Biochemist: The target is an Hpt domain-containing protein from a Leptospiraceae bacterium, possibly just one domain of it. Where is the site?

Structural biologist: On its helices and an adjoining loop. All structures here are computed rather than measured, as is every verdict on whether a swap strengthens, weakens or maintains binding.

Biochemist: The target sequence is: MGDLTSIIDPVKMEELRKLGGDTNEFLLELLNNYQSRFAELITEIEGHHNAGNLDGLRRSVHSLKGATVSLGLLNISRIIKDLDAEVKQANVDNVETSIKAMRDLEPELLELIAALQ

The starting nanobody, numbered sequentially rather than by an antibody scheme, is: EVQLVESGGGLVQTGGSLRLSCTASGSISSFNRMGWYRQVPGTQYELVAGITSDGSTKYEDSVKGRFTISRDNAKNTLYLQMNSLKPEDTGMYYCAGVNLKLVEQSWGQGTQVTVSS

Computed backbone of the complex, before any changes:
Amino acid sequence: MGDLTSIIDPVKMEELRKLGGDTNEFLLELLNNYQSRFAELITEIEGHHNAGNLDGLRRSVHSLKGATVSLGLLNISRIIKDLDAEVKQANVDNVETSIKAMRDLEPELLELIAALQ
Amino acid sequence: EVQLVESGGGLVQTGGSLRLSCTASGSISSFNRMGWYRQVPGTQYELVAGITSDGSTKYEDSVKGRFTISRDNAKNTLYLQMNSLKPEDTGMYYCAGVNLKLVEQSWGQGTQVTVSS
């Protein structure tokens, strides 16, 4: 199982639990919605990158960053924060690598969701 | 992205009342849940009161019967009526809202409430 504090910021996790009334139900609802949102935004990021659509790329990267950071997801946040800064500077060199790295972290997201059931 | 701004804080004597307002830059009807949080410096945030889009409310035990949360979707404003204030109610009060579909949360910058003996 590992230590969940390597996956999600424990301060943010507790804040979100308390917003839901001191159960995991609301946090789980957020994380399940994030899983779907993550898949949608990754597809958008890929599509915009492949099309050379820098404005679309910036918007979709920014949206993924917002959702990821708001949940305190530590490892995905590190990647998406760097990518957001890069695409703001019109640097698209690491988009494909960043997508792969974030996809490789989906199992730890599933581990977190399972641990909170 | 909806921004939240709190107002109505201040200095009040024990037994007094304050009404906090949280005004949004856009529609609060998109928030599935909203709440008021408070923090004494050096401590963790605690939920004071929460309200869902269907109008269900929750209160921290120490404020039940004294505080009332309400929302006015037409004015895009969340309120916290605070009666019978005690020195232990002193803290920075924050308004927050969560959009579950987009996995977005918004937090205000806070308003100070100080209750003197």

What does p.Leu102Trp do?

Structural biologist: The binder's Leu102, in CDR3, only grazes target Arg37 and Ala67. Predicted affinity decreases sharply, and no reliable pose emerges. The indole may be too bulky here.

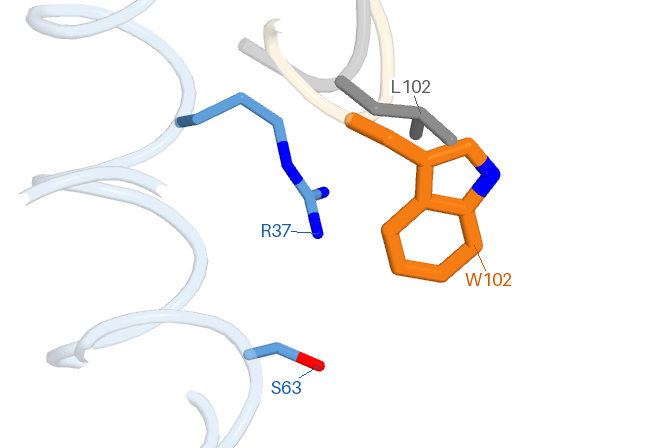
The p.Leu102Trp swap near target Arg37 and Ser63, with the old side chain gray, the new one orange and target residues blue. Here and below, any dashes link polar atoms that lie close in one sampled model; the text goes by what most predictions agree on, which may be fewer bonds.

Biochemist: And p.Arg33Leu/p.Lys58Ser?

Structural biologist: In CDR1, Arg33 lies against target Phe26 and forms a salt bridge with Glu29; in CDR2, Lys58 brushes target Gly20 and Gly21. The predicted effect is negative, with placement uncertain. Losing the charge pair could matter, but neither swap is isolated.

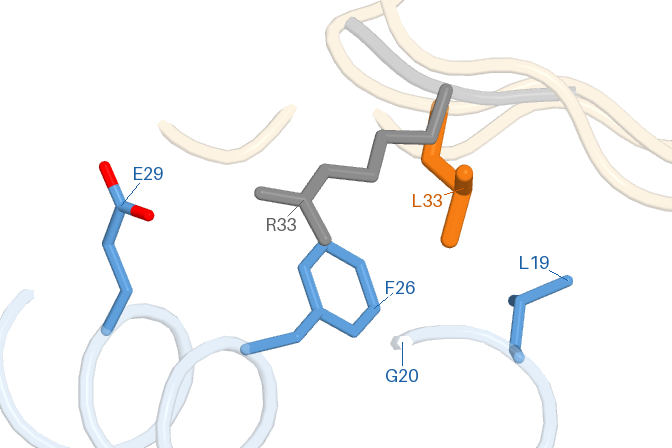
The p.Arg33Leu swap with target Leu19, Gly20, Phe26 and Glu29.

Biochemist: What about p.Leu100Arg/p.Leu102Ile?

Structural biologist: CDR3's Leu100 rests on target Glu29 and Leu30, its backbone hydrogen-bonding to Asn33, while Leu102 is peripheral. The modelled interaction gets much weaker, without a dependable pose. A charge beside the target's Leu30 may be costly, though isoleucine could contribute.

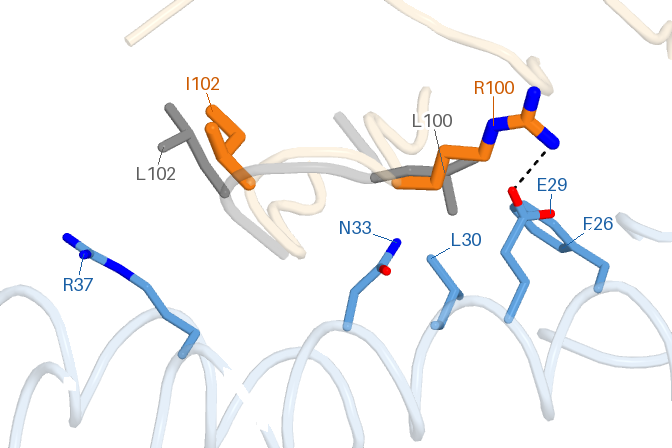
The p.Leu100Arg/p.Leu102Ile swaps with target Phe26, Glu29, Leu30, Asn33 and Arg37.

Biochemist: How does p.Val103Tyr fare?

Structural biologist: Val103, also in CDR3, nestles among target Asn33, Tyr34, Ala67 and Leu71. Tyrosine is expected to hurt badly, and the complex becomes uncertain. That pocket probably cannot hold a phenol ring.

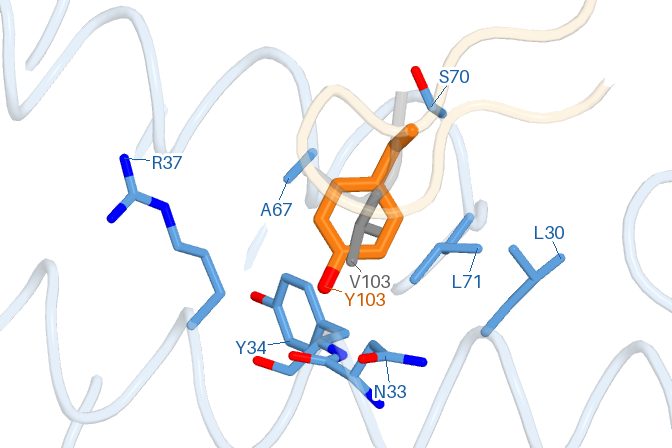
The p.Val103Tyr swap among target Leu30, Asn33, Tyr34, Ala67 and Leu71.

Biochemist: Then p.Arg33Phe/p.Val103Gly?

Structural biologist: Arg33 meets target Phe26 and Glu29, and Val103 occupies that pocket. Predicted affinity decreases steeply, leaving no trustworthy pose. Glycine would empty the pocket and loosen the loop, but the salt bridge goes too, so the cause is unresolved.

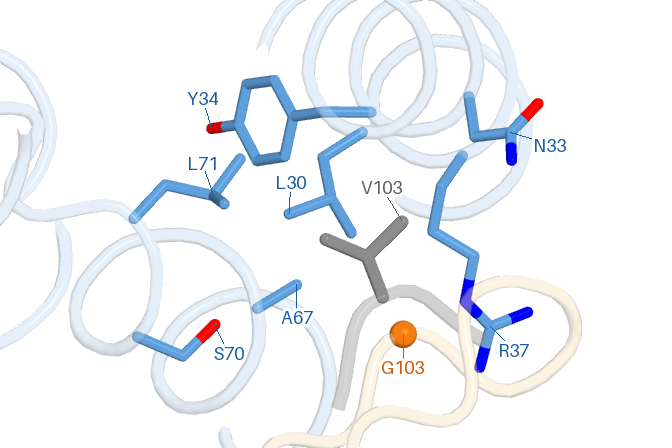
The p.Val103Gly swap, laid onto the parent's pose, near target Leu30, Tyr34, Ala67 and Leu71.

Biochemist: What happens with p.Gln105Phe?

Structural biologist: Gln105, in CDR3, hydrogen-bonds to the backbone of target Ser70. The modelled interaction gets stronger, and this variant becomes the parent sequence. Phe105 presses against target Leu16, Leu30 and Ser70, while the binder's Leu102 settles against target Arg37. Covering those leucines with a nonpolar ring likely repays the lost hydrogen bond.

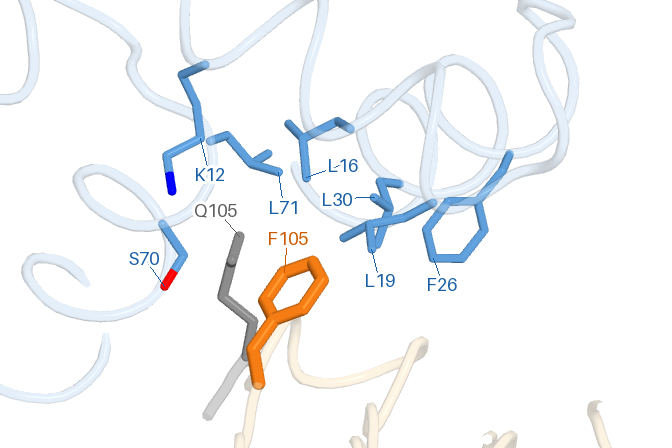
The p.Gln105Phe swap with target Leu16, Leu19, Leu30 and Ser70.

Biochemist: And p.Leu100Phe/p.Val103Ile?

Structural biologist: In this parent, Leu100 touches target Phe26 and Leu30, keeping its backbone bond to Asn33; Val103 sits in its pocket. Predicted affinity increases, and both swaps join the parent sequence. Phe100 spans target Phe26, Glu29, Leu30 and Asn33, and Ile103 adds Leu30 and Arg37 to valine's contacts. Elsewhere, binder Arg33 pairs with target Glu25 and binder Phe105 reaches target Phe26, though Leu102 eases off target Arg37. Modestly larger hydrophobic side chains seem to fill the surface better, but the credit cannot be divided.

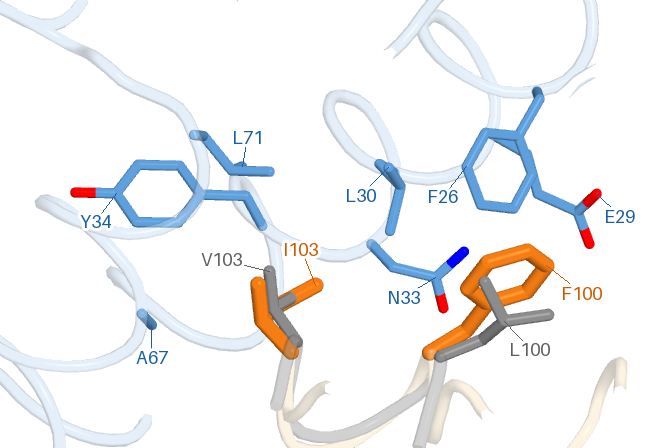
The p.Leu100Phe/p.Val103Ile swaps with target Phe26, Leu30, Asn33, Tyr34 and Leu71.

Biochemist: What of p.Leu102Ile/p.Phe105Ile?

Structural biologist: Leu102 skims target Arg37 and Ala67; Phe105 covers target Leu16, Phe26, Leu30 and Ser70. The pair is expected to hurt. Ile102 is as marginal as leucine, Ile105 hardly reaches target Leu16, Leu19 and Leu30, and binder Lys58 loses a hydrogen bond to the backbone of target Gly20. The ring's lost reach is the likelier cause.

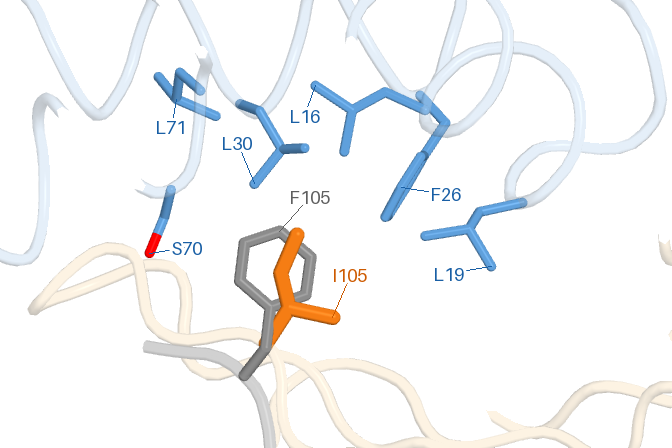
The p.Phe105Ile swap with target Leu16, Leu19, Phe26, Leu30 and Ser70.

Biochemist: And p.Phe100Tyr/p.Lys101Leu?

Structural biologist: Phe100 lies across target Phe26, Glu29, Leu30 and Asn33, while neighboring Lys101 lightly touches target Asn33 and Arg37. The predicted effect is strongly negative, and the pose is unreliable. Burying a hydroxyl or exposing a leucine could each be responsible.

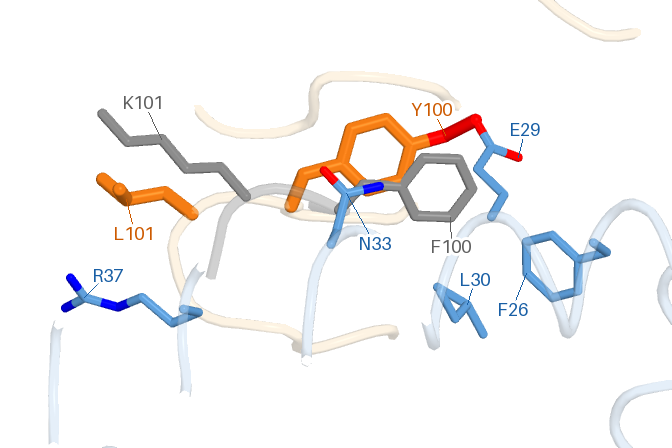
The p.Phe100Tyr/p.Lys101Leu swaps with target Phe26, Glu29, Leu30, Asn33 and Arg37.

Biochemist: How about p.Leu102Gly/p.Phe105Leu?

Structural biologist: Leu102 has only glancing contacts, and Phe105 covers the patch around target Leu16 and Leu30. The modelled interaction gets far weaker, with no credible placement. Glycine may make CDR3 too flexible, and leucine may underfill the patch.

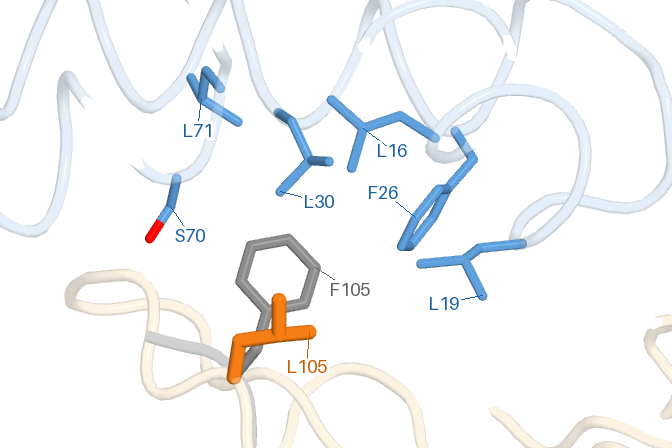
The p.Phe105Leu swap, laid onto the parent's pose, near target Leu16, Leu19, Phe26 and Leu30.

Biochemist: What does p.Val98Ala/p.Leu102Ile do?

Structural biologist: CDR3's Val98 leans on target Phe26, and Leu102 sits at the rim. Predicted affinity decreases greatly. Ala98 still touches target Phe26 and Ile102 stays marginal, but the pose shifts. Binder Tyr45 and Phe105 gain target Lys18 and Leu19, respectively, while Arg33 loses target Glu25 and Phe26, and Lys58 its hydrogen bond. Valine may brace the binding geometry, though its swap is not isolated.

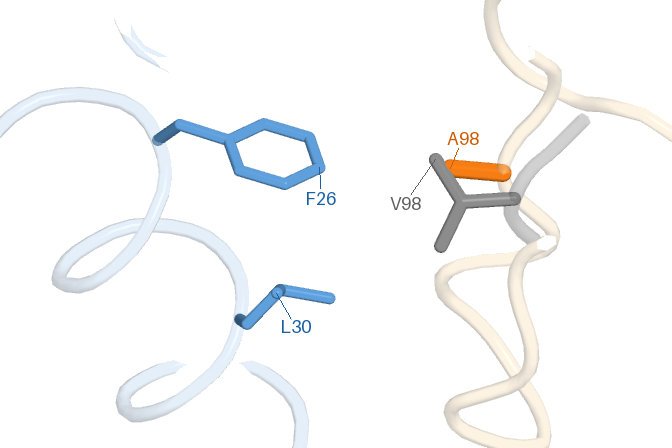
The p.Val98Ala swap with target Phe26 and Leu30.

Biochemist: And p.Phe100Trp/p.Leu102Met?

Structural biologist: Phe100 covers the target helix from Phe26 to Asn33; Leu102 scarcely meets target Arg37 and Ala67. These swaps are expected to hurt considerably, and no convincing pose forms. Tryptophan may overfill the space, with methionine's role unknown.

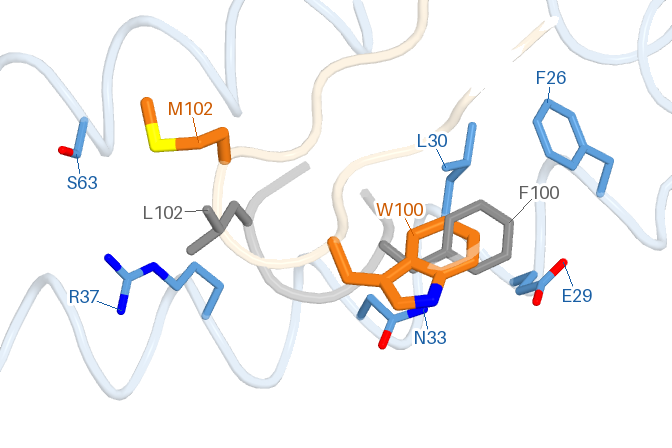
The p.Phe100Trp/p.Leu102Met swaps with target Phe26, Leu30, Asn33, Arg37 and Ser63.

Biochemist: In CDR2, what about p.Thr52Ser/p.Lys58Asn?

Structural biologist: Thr52 has no lasting target contact, while Lys58 hydrogen-bonds to the backbone of target Gly20. The predicted effect is negative. Neither new residue holds the target, and binder Arg33 loses target Glu25, although Phe105 gains target Leu19. Asparagine is probably too short to reach the loop.

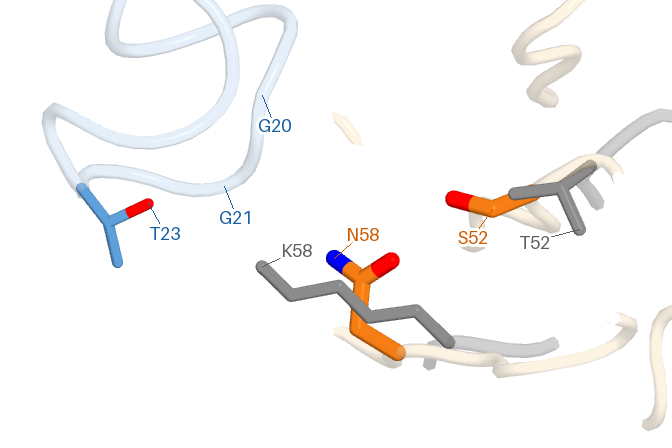
The p.Thr52Ser/p.Lys58Asn swaps near target Gly20, Gly21 and Thr23.

Biochemist: And p.Phe100Trp/p.Lys101Gln?

Structural biologist: Phe100 sits on target Phe26, Glu29, Leu30 and Asn33, with Lys101 just brushing target Asn33 and Arg37. The modelled interaction gets much weaker, and the pose is in doubt. Both Trp100 variants fare poorly, suggesting a size limit, although each carries another swap.

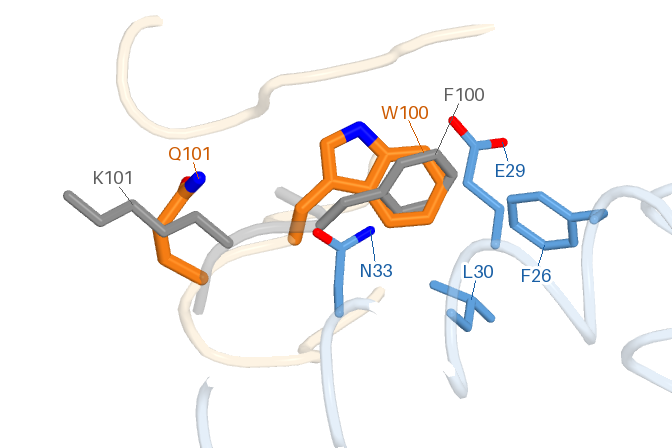
The p.Phe100Trp/p.Lys101Gln swaps with target Phe26, Glu29, Leu30 and Asn33.

Biochemist: In CDR1, what does p.Phe31Leu/p.Arg33Trp do?

Structural biologist: Phe31 makes no consistent target contact; Arg33 forms salt bridges with target Glu25 and Glu29 and lies against Phe26. Predicted affinity increases, so both swaps enter the parent sequence. Leu31 remains out of contact, Trp33 rests on target Phe26, and binder Phe105 lets go of that ring. Broad aromatic packing may outweigh exposed salt bridges, though Leu31 could act indirectly. Evidently the earlier setbacks with Leu33 and Phe33 do not mean a charge is required.

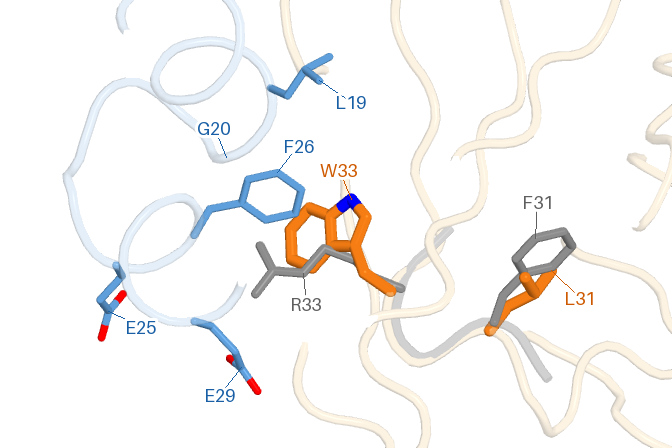
The p.Phe31Leu/p.Arg33Trp swaps near target Glu25, Phe26 and Glu29.

Biochemist: What about p.Phe105Tyr?

Structural biologist: Phe105 now contacts target Leu16, Leu19, Leu30 and Ser70. The added hydroxyl is expected to hurt. Tyr105 hydrogen-bonds to target Lys12 and Glu15 and lies against Glu15, Leu16, Leu19 and Ser70, but leaves Leu30. Binder Leu47 and Lys58 lose target Gly21 and Gly20, and Phe100 trades packing against target Asn33 for a backbone hydrogen bond. The new polar partners may pull the ring from its hydrophobic seat.

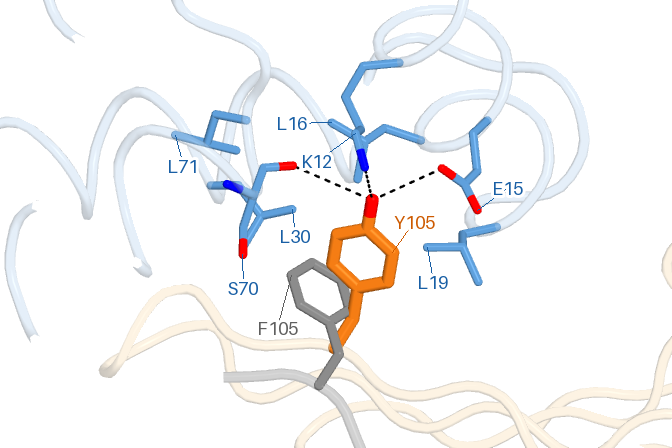
The p.Phe105Tyr swap with target Lys12, Glu15, Leu16, Leu19, Leu30 and Ser70.

Biochemist: And p.Ile103Leu?

Structural biologist: Ile103 fits among target Leu30, Asn33, Tyr34, Ala67 and Leu71. The predicted effect is negative. Leu103 keeps target Leu30, Tyr34 and Ala67 but loses Asn33 and Leu71. The isomers match in size, so branching at the beta carbon, which valine shares, probably suits this pocket.

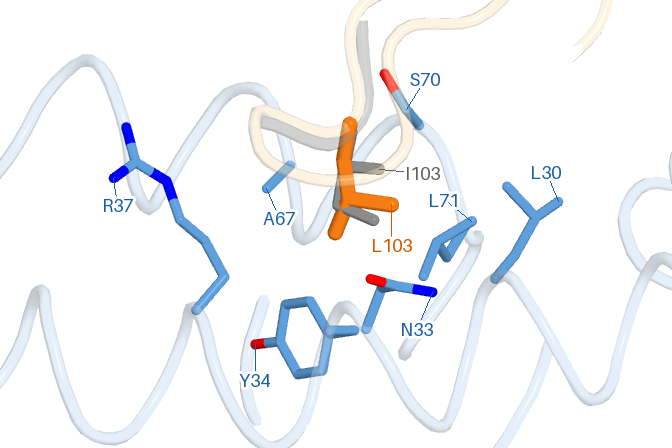
The p.Ile103Leu swap with target Leu30, Asn33, Tyr34, Ala67 and Leu71.

Biochemist: Which design is best overall?

Structural biologist: The one carrying p.Phe31Leu/p.Arg33Trp/p.Leu100Phe/p.Val103Ile/p.Gln105Phe. Its modelled interaction is far stronger than the starting design's, and its interface is confidently predicted.

Its sequence is: EVQLVESGGGLVQTGGSLRLSCTASGSISSLNWMGWYRQVPGTQYELVAGITSDGSTKYEDSVKGRFTISRDNAKNTLYLQMNSLKPEDTGMYYCAGVNFKLIEFSWGQGTQVTVSS

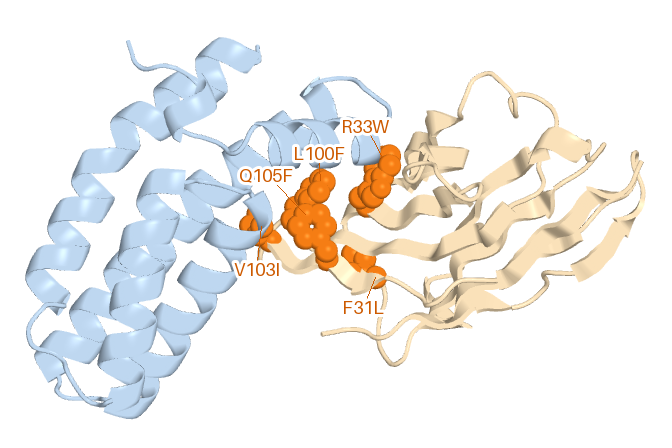
The whole final complex, with the target pale blue, the binder pale orange and side chains that differ from the start as orange spheres.

Biochemist: So what does this target want from a binder?

Structural biologist: The predictions favor closely fitted hydrophobic side chains in CDR3: phenylalanine at 100 across target Phe26 and Leu30, beta-branched isoleucine at 103 beside target Tyr34, Ala67 and Leu71, and phenylalanine at 105 over target Leu16, Leu19 and Leu30. In CDR1 they favor Trp33 against target Phe26, seen only together with Leu31. Framework Tyr37 and Trp107 cover target Leu19, with Tyr37 also hydrogen-bonding to its backbone, while binder Leu47 and Lys58 hold the target's glycine loop.

They disfavor tyrosine or leucine at 103 and tyrosine at 105. Less certainly, since the swaps come in pairs, they argue against arginine, tyrosine or tryptophan at 100, glycine at 103, aliphatic residues at 105, and shortening Val98 or Lys58. Even lightly touching Leu102 is best kept, as every variant replacing it is predicted to bind more weakly.